Engineer: How can a small helical protein grip a surface where nonpolar side chains lie among polar and charged groups? The target is a Photobacterium NUDIX domain protein.

Target sequence: MHLHSTVRGLVIRDHAILLTRVKGDDKTFLPGGHIEPGESASITVVRELQEEANLSVKVERLLGAVENGWTDNKGINTELCLLFLLSVNMDKSEKIDVIESQEPHIEYFWVTQEELSAANLYPIALRNWLINTQLNITLAEPAFWGTDL

Starting 73-residue minibinder: SDEKIERLRAKLKFLLKIMRKANEEEGDEEQRKEQLEQWLAILIAMYKDSFPDADDEEAKEFIQKTYIEVLSS

A model of the two together, with the target as the first chain:
Amino acid sequence: MHLHSTVRGLVIRDHAILLTRVKGDDKTFLPGGHIEPGESASITVVRELQEEANLSVKVERLLGAVENGWTDNKGINTELCLLFLLSVNMDKSEKIDVIESQEPHIEYFWVTQEELSAANLYPIALRNWLINTQLNITLAEPAFWGTDL
Amino acid sequence: SDEKIERLRAKLKFLLKIMRKANEEEGDEEQRKEQLEQWLAILIAMYKDSFPDADDEEAKEFIQKTYIEVLSS
């Protein structure tokens, strides 16, 4: 059993959210990464967005957490992922309509509420929560917990 | 069941360790309180997903007991 502590960010702009995908893959995800030793979750999510998407963000709020699992060539994996609401620092991010991925095999794209159900976002618990909120996430939104296990 | 409770306790310990680190790094007292309140709400939601008939006080007691274990380890 391999346990992962991760962070992912919800970036909402013009009624759309930012998703990421390995090019050619069917599944999509919120952008983020693993929490590194000695680094807090909020610092991790800001760093990952800058490194991977060249996007300067600020953490607005911890939204919740989601649990996921998969099996690969290394065995059974369980992920506990923290979810943050992020806002873009417009002074430091000149043009964000098209996100230029800093990883050649990863792409980023904006998805509207209407497109969300077809975007194949994972974990499914996160997908359902975002659909149910209709991307209307406020600072007063109740804390989210979900699990695909 | 006892197995279900222990699995939830293990998850809770894992998350509480992450919470503790995040809270220790926040220097602002007001932000620290707000952060703790949000963490508690998430942990209560997780508990009630496992035990849908529980109320908030039952969840808080379980979380508090588990956090004491984290602090003593």
């Amino acid at each position: 059993m391999h346990l992962h502590s991760t962070v992912r960010g919800l970036v909402i702009r013009d009624h759309a959210i930012l998703l990421t995908r390995v090019k050619g893959d069917d599944k999509t995800f919120l952008p983020g990464g693993h929490i590194e030793p000695g680094e807090s979750a909020s610092i991790t999510v800001v760093r990952e967005l800058q490194e991977e998407a060249n996007l300067s963000v600020k953490v607005e709020r911890l939204l919740g957490a989601v649990e996921n699992g998969w099996t690969d060539n290394k065995g059974i994996n369980t992920e506990l992922c923290l979810l943050f609401l992020l806002s873009v620092n417009m002074d430091k991010s000149e043009k964000i309509d098209v996100i230029e991925s800093q990883e050649p095999h990863i792409e980023y794209f904006w998805v509207t509420q209407e497109e969300l159900s077809a975007a194949n976002l994972y974990p499914i618990a996160l997908r359902n929560w975002l659909i149910n909120t209709q991307l209307n996430i406020t600072l007063a939104e109740p804390a989210f917990w979900g699990t695909d296990l | 069941s006892d197995e279900k409770i222990e699995r939830l306790r293990a998850k809770l310990k894992f998350l509480l360790k992450i919470m503790r680190k995040a809270n220790e790094e926040e220097g602002d007292e007001e932000q620290r309180k707000e952060q703790l309140e949000q963490w508690l709400a998430i942990l209560i939601a997780m508990y009630k997903d496992s035990f849908p008939d529980a109320d908030d006080e039952e969840a808080k007691e379980f979380i508090q007991k588990t956090y004491i274990e984290v602090l003593s380890s």

Analyst: Structures and outcomes here are computed, not measured, with each effect resting on a model's assessment of the interface. Each trial modifies the best design so far, called the reference.

Engineer: Binder M46, on helix 2, rests against target W145. What does M46F do?

Analyst: It gives a large predicted loss. No reliable complex emerges, perhaps because a rigid ring cannot fit where flexible methionine does.

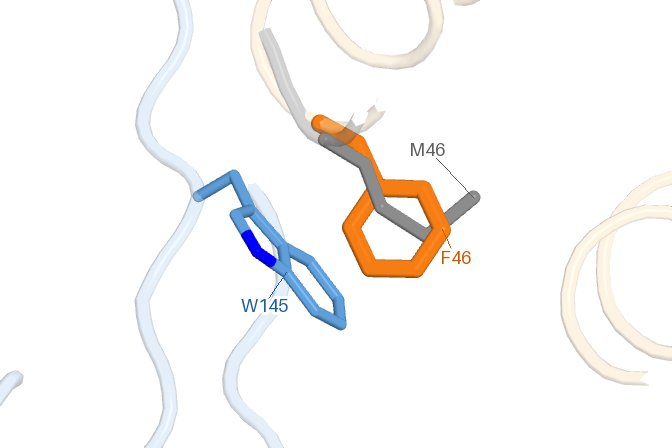
M46F overlaid on the earlier pose near target W145, with the old side chain gray, the new orange and target residues blue. Throughout, dashed lines are the polar contacts of just the one model drawn; the description keeps to bonds found in a majority of the models.

Engineer: D49, further along helix 2, also meets target W145. What about D49S?

Analyst: The modelled interaction gets weaker. Serine only grazes W145 and is probably too short.

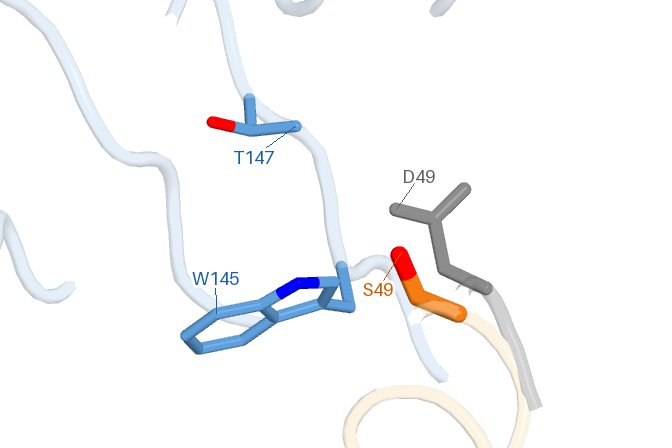
D49S beside target W145 and T147.

Engineer: W39F shrinks a helix 2 ring lying against target L62 and L82.

Analyst: It is predicted to be beneficial and becomes the reference. Phenylalanine retains both leucines, while binder F14 gains target H4 and binder K21 gains target S40. The smaller ring may let helix 1 settle closer.

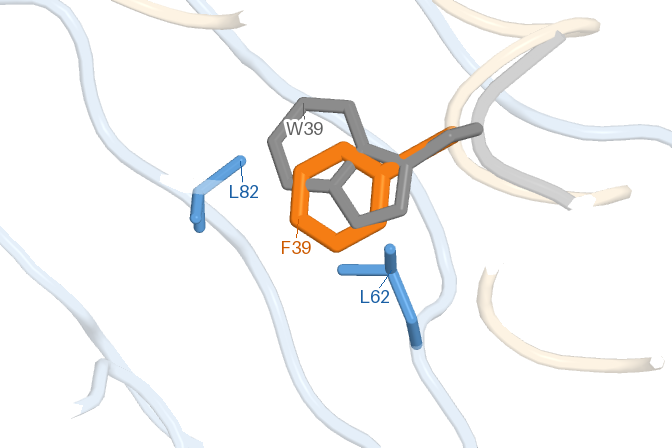
W39F with target L62 and L82.

Engineer: What about K11L/F39V/A45D/D49P? K11, on helix 1, touches target L80 and forms a salt bridge with E67. F39 covers the target leucines, A45 grazes target W145, and D49 hydrogen-bonds to it.

Analyst: The predicted loss is large, with no dependable placement. A broken salt bridge or proline distorting the helix could contribute, but neither is isolated.

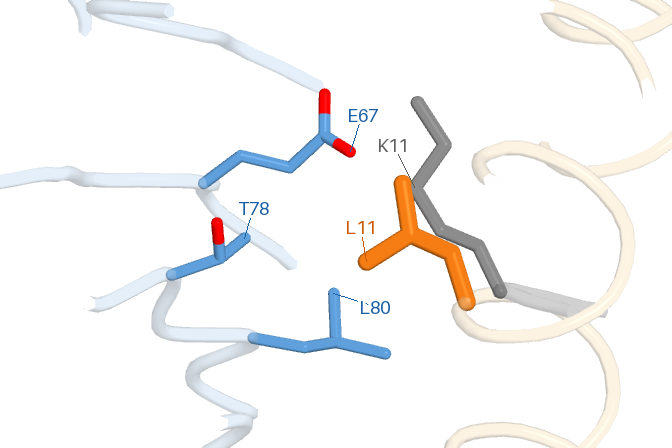
K11L with target E67, T78 and L80.

Engineer: And F14L/K21Q/Q38W/M46I? On helix 1, F14 contacts target L3, H4, S5 and L80, and K21 meets target G38 and S40. On helix 2, Q38 hydrogen-bonds to target L62's backbone, and M46 touches target W145.

Analyst: By the model, this variant is much less likely to bind. Its position is uncertain, so contacts cannot identify the cause.

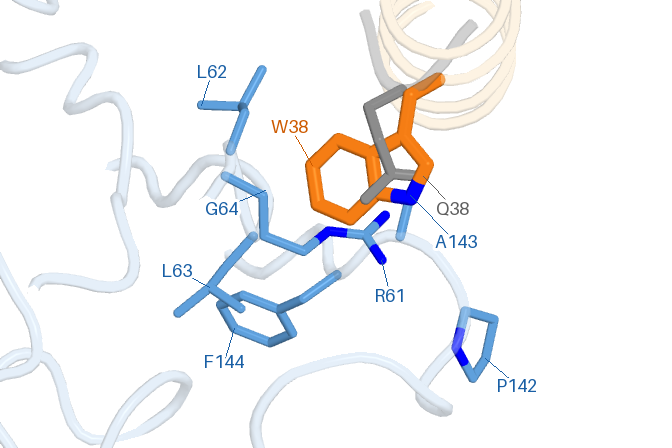
Q38W near target R61, L62 and A143.

Engineer: K11D/F14G/K21R/E25R alters those same helix 1 contacts, plus E25's hydrogen bond to target S40.

Analyst: It is predicted to be strongly deleterious. The binder sits differently, with D11 against target L62 and R25 paired with target E67. The charge reversals may encourage that rearrangement.

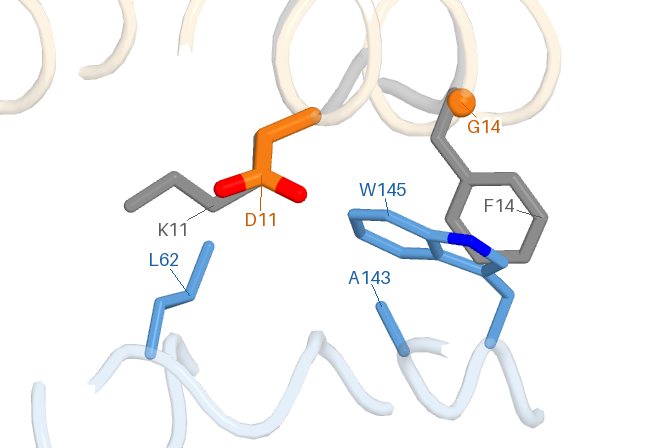
F14G/K11D near target L62, A143 and W145, with the old binder overlaid on the new pose.

Engineer: A41, on helix 2, only brushes target A143. How does A41D fare?

Analyst: The modelled interaction gets much weaker. Aspartate also just brushes A143, and binder I42 gains contact there, so the contacts leave this unexplained.

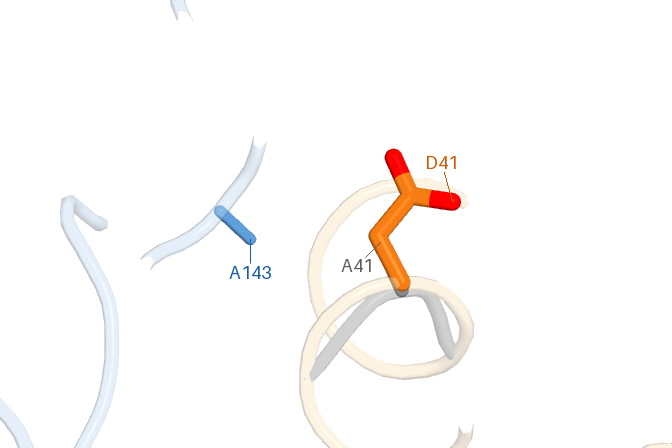
A41D beside target A143.

Engineer: What of K17R/G27K/A41D/A45G? K17 on helix 1 and G27 in a loop lack steady target contacts, while A41 and A45 skim target A143 and W145.

Analyst: That is a predicted gain, and all four mutations carry forward. D41 now lies against target P142 and A143, hydrogen-bonding to the latter's backbone, and binder I42 gains target A65 and A143. Since A41D alone is unfavorable, its companions may help position it, though R17, K27 and G45 make little or no contact.

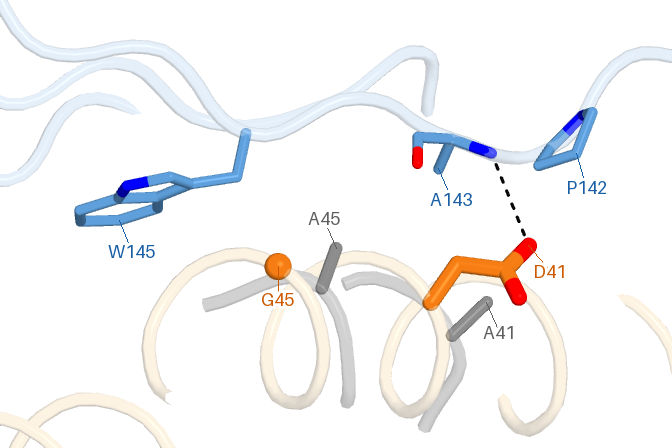
A41D/A45G with target P142, A143 and W145.

Engineer: K11V/F14V/E25R/D41E changes the partners of target E67, the L3 strand, S40 and A143, respectively.

Analyst: A large predicted loss follows. The binder shifts, putting V11 on target L62 and A143, V14 on target W145, and R25 with target E67. Again, losing K11 while adding R25 may draw the helix out of place.

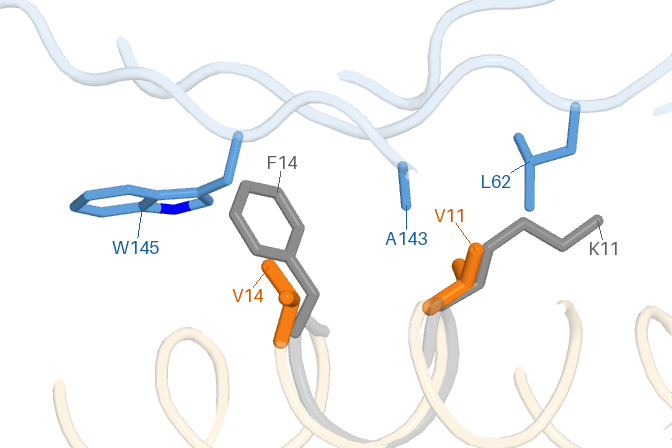
K11V/F14V near target L62, A143 and W145, with the old binder overlaid on the new pose.

Engineer: How about A22G/Q31A/E34A/Q38A? A22 on helix 1 grazes target S40. On helix 2, Q31 and E34 skim target E60 and R61, and Q38 contacts target L62 and A143.

Analyst: It is predicted to be roughly neutral, so the reference stays. A38 keeps target L62, although binder K11 and F14 lose target L80 and H4. The trimmed side chains apparently contribute little.

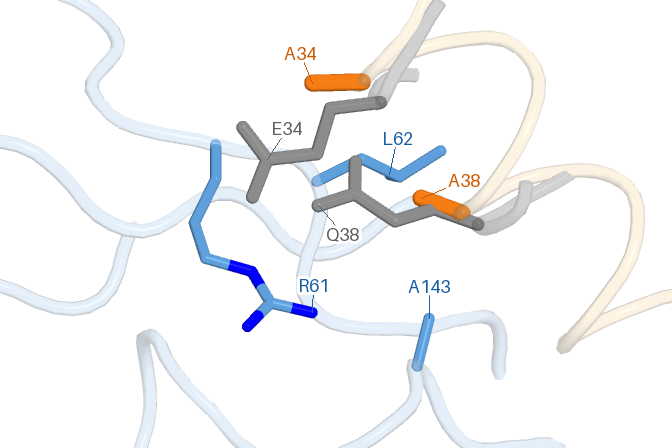
Q38A/E34A with target R61, L62 and A143.

Engineer: R7I/E25L/D41M/D49L makes charged residues nonpolar. R7 on helix 1 touches target M1, and the others meet target S40, A143 and W145.

Analyst: Binding becomes far less likely, by the model, and no convincing complex forms. These side chains cannot hydrogen-bond to S40 or A143, which may matter.

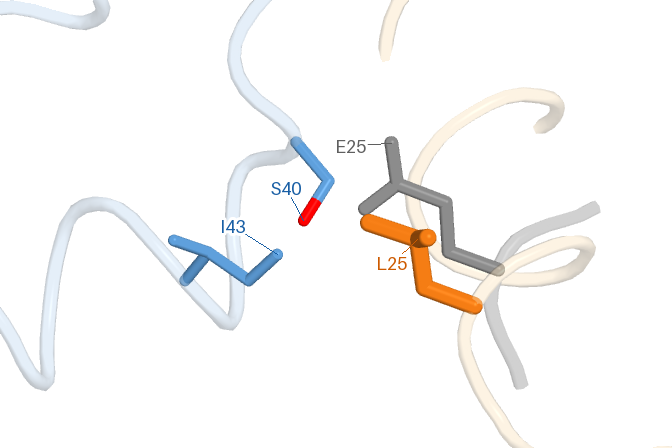
E25L with target S40 and I43.

Engineer: And K21I/A22S/D41A/M46Q? K21 lies along target G38, E39 and S40, with A22 nearby. D41 bonds to target A143, and M46 meets target W145.

Analyst: The combination is predicted to be highly deleterious, leaving the placement unresolved. Losing D41's hydrogen bond or making position 46 polar are plausible causes.

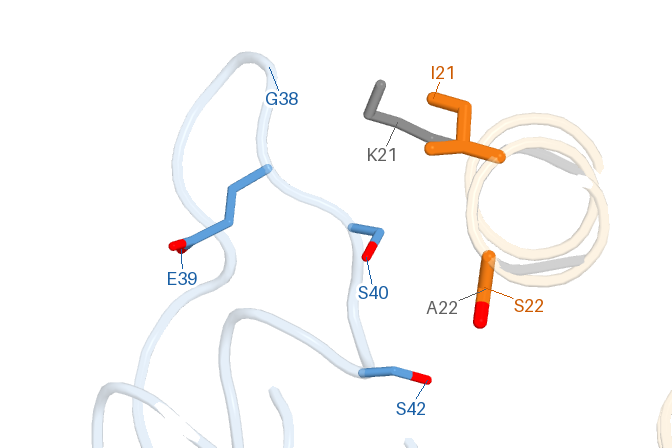
K21I/A22S overlaid on the earlier pose near target G38, E39, S40 and S42.

Engineer: A22H/E34W/Q38S replaces light contacts with target S40 and R61, plus Q38's contact with target L62 and A143.

Analyst: The modelled interaction is about unchanged, and the reference stands. H22 reaches target S42 and F84, W34 finds no steady partner, and S38 hardly touches anything. Added and lost packing may cancel.

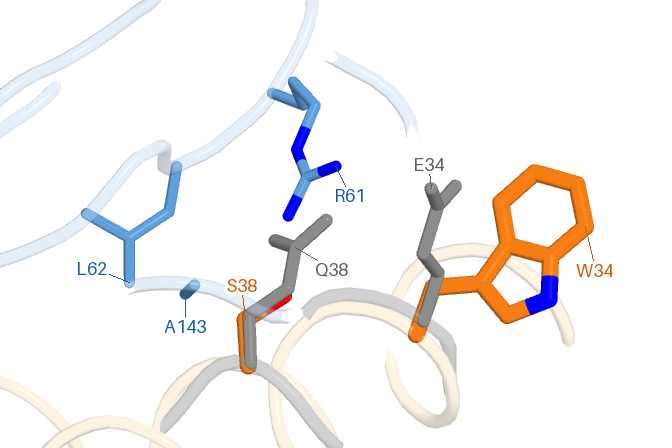
Q38S/E34W with target R61, L62 and A143.

Engineer: I42, on helix 2, nestles among target L62, G64, A65 and A143. What does I42A do?

Analyst: It causes a large predicted loss, with no reliable docking. Alanine probably leaves a hollow over those small target residues that isoleucine fills.

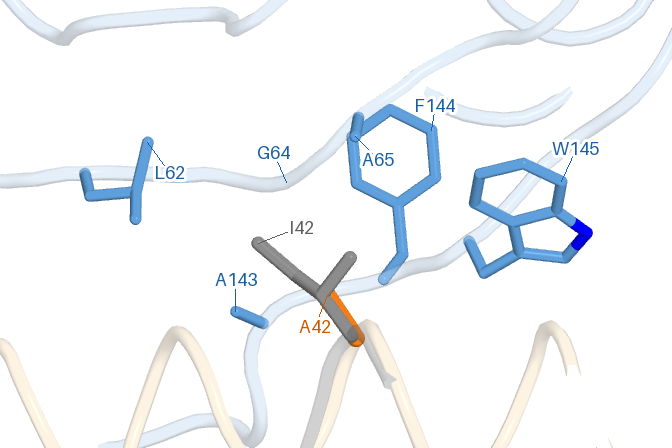
I42A overlaid on the earlier pose near target L62, G64, A65 and A143.

Engineer: What about F14L/Q38A/D53G? F14 spans target L3, H4, S5 and L80, Q38 meets target L62 and A143, and loop residue D53 has no steady partner.

Analyst: The modelled interaction gets stronger, making this the reference. L14 keeps target L3 and S5, A38 keeps target L62, and binder E25 and F39 pick up target I43 and L82. Smaller side chains may improve the seating, but no mutation earns individual credit.

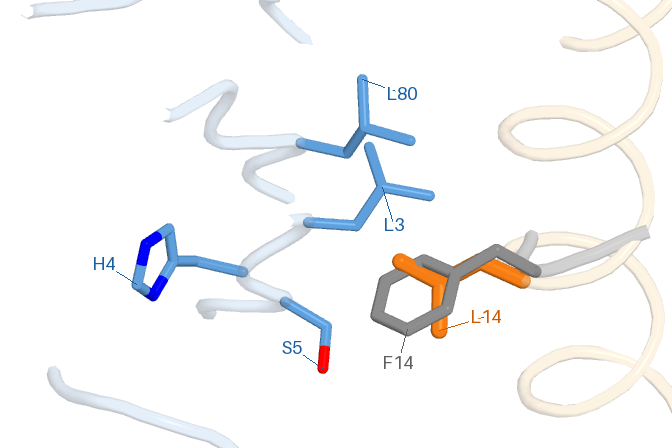
F14L with target L3, H4, S5 and L80.

Engineer: And A10S/K11E/L14F/G45N? A10 on helix 1 skims target M1 and L3, K11 pairs with target E67, L14 meets target L3 and S5, and G45 grazes target W145.

Analyst: This is much less likely to bind, by the model, and has no settled position. Repulsion between binder E11 and target E67 is one possible reason.

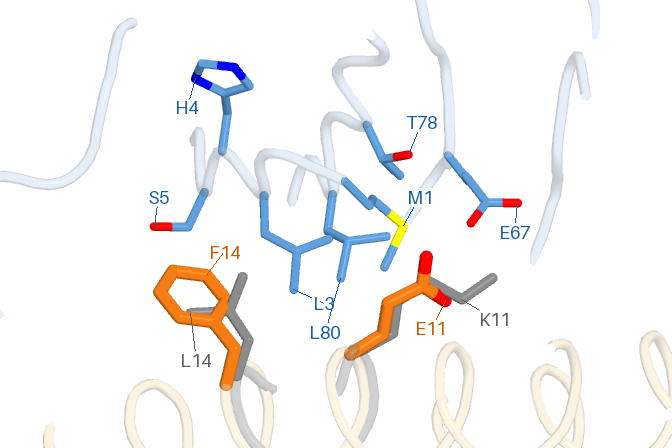
L14F/K11E overlaid on the earlier pose near target L3, S5, E67 and L80.

Engineer: R7M/L14Y/L15F changes helix 1 where R7 meets target M1, L14 meets target L3 and S5, and L15 meets target L80.

Analyst: The predicted loss is large. Y14 hydrogen-bonds to target S5 and F15 reaches target A65 and L82, but M7 disengages, K11 loses target L80, and K21 loses target E39 and S40. The rings may displace the helix.

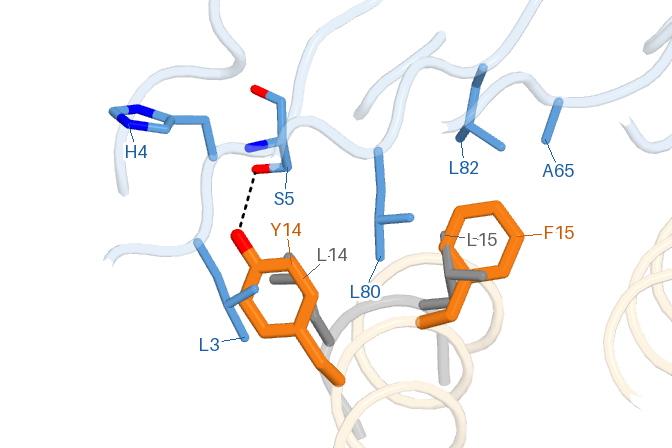
L14Y/L15F with target L3, S5, A65, L80 and L82.

Engineer: Which design comes out best?

Analyst: The one carrying F14L/K17R/G27K/Q38A/W39F/A41D/A45G/D53G, a large predicted gain over the start, with a confidently modelled interface.

Final sequence: SDEKIERLRAKLKLLLRIMRKANEEEKDEEQRKEQLEAFLDILIGMYKDSFPGADDEEAKEFIQKTYIEVLSS

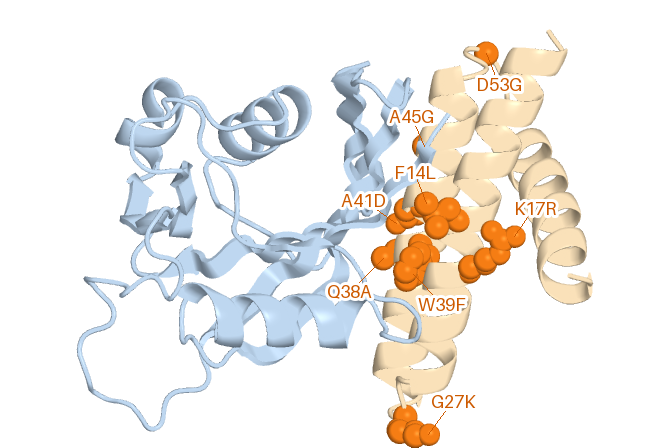
The final complex, with the target pale blue, the binder pale orange and side chains differing from the start as orange spheres.

Engineer: So what does this target want from a binder?

Analyst: The predictions favor a closely fitted nonpolar center: binder I42 over target G64 and A65, F39 on target L62 and L82, flexible M46 on target W145, and L14 and L15 on target L3 and L80. Around it they favor charged residues: K11 pairing with target E67, K21 along the target G38 loop, E25 hydrogen-bonding to target S40, and D49 against target W145. D41 bonds to target A143's backbone, but is favored only alongside other mutations.

They argue against alanine at binder position 42, phenylalanine at 46 and serine at 49. Less directly, the combined mutations warn against replacing K11, stripping the peripheral hydrogen bonds, or putting rings at both 14 and 15.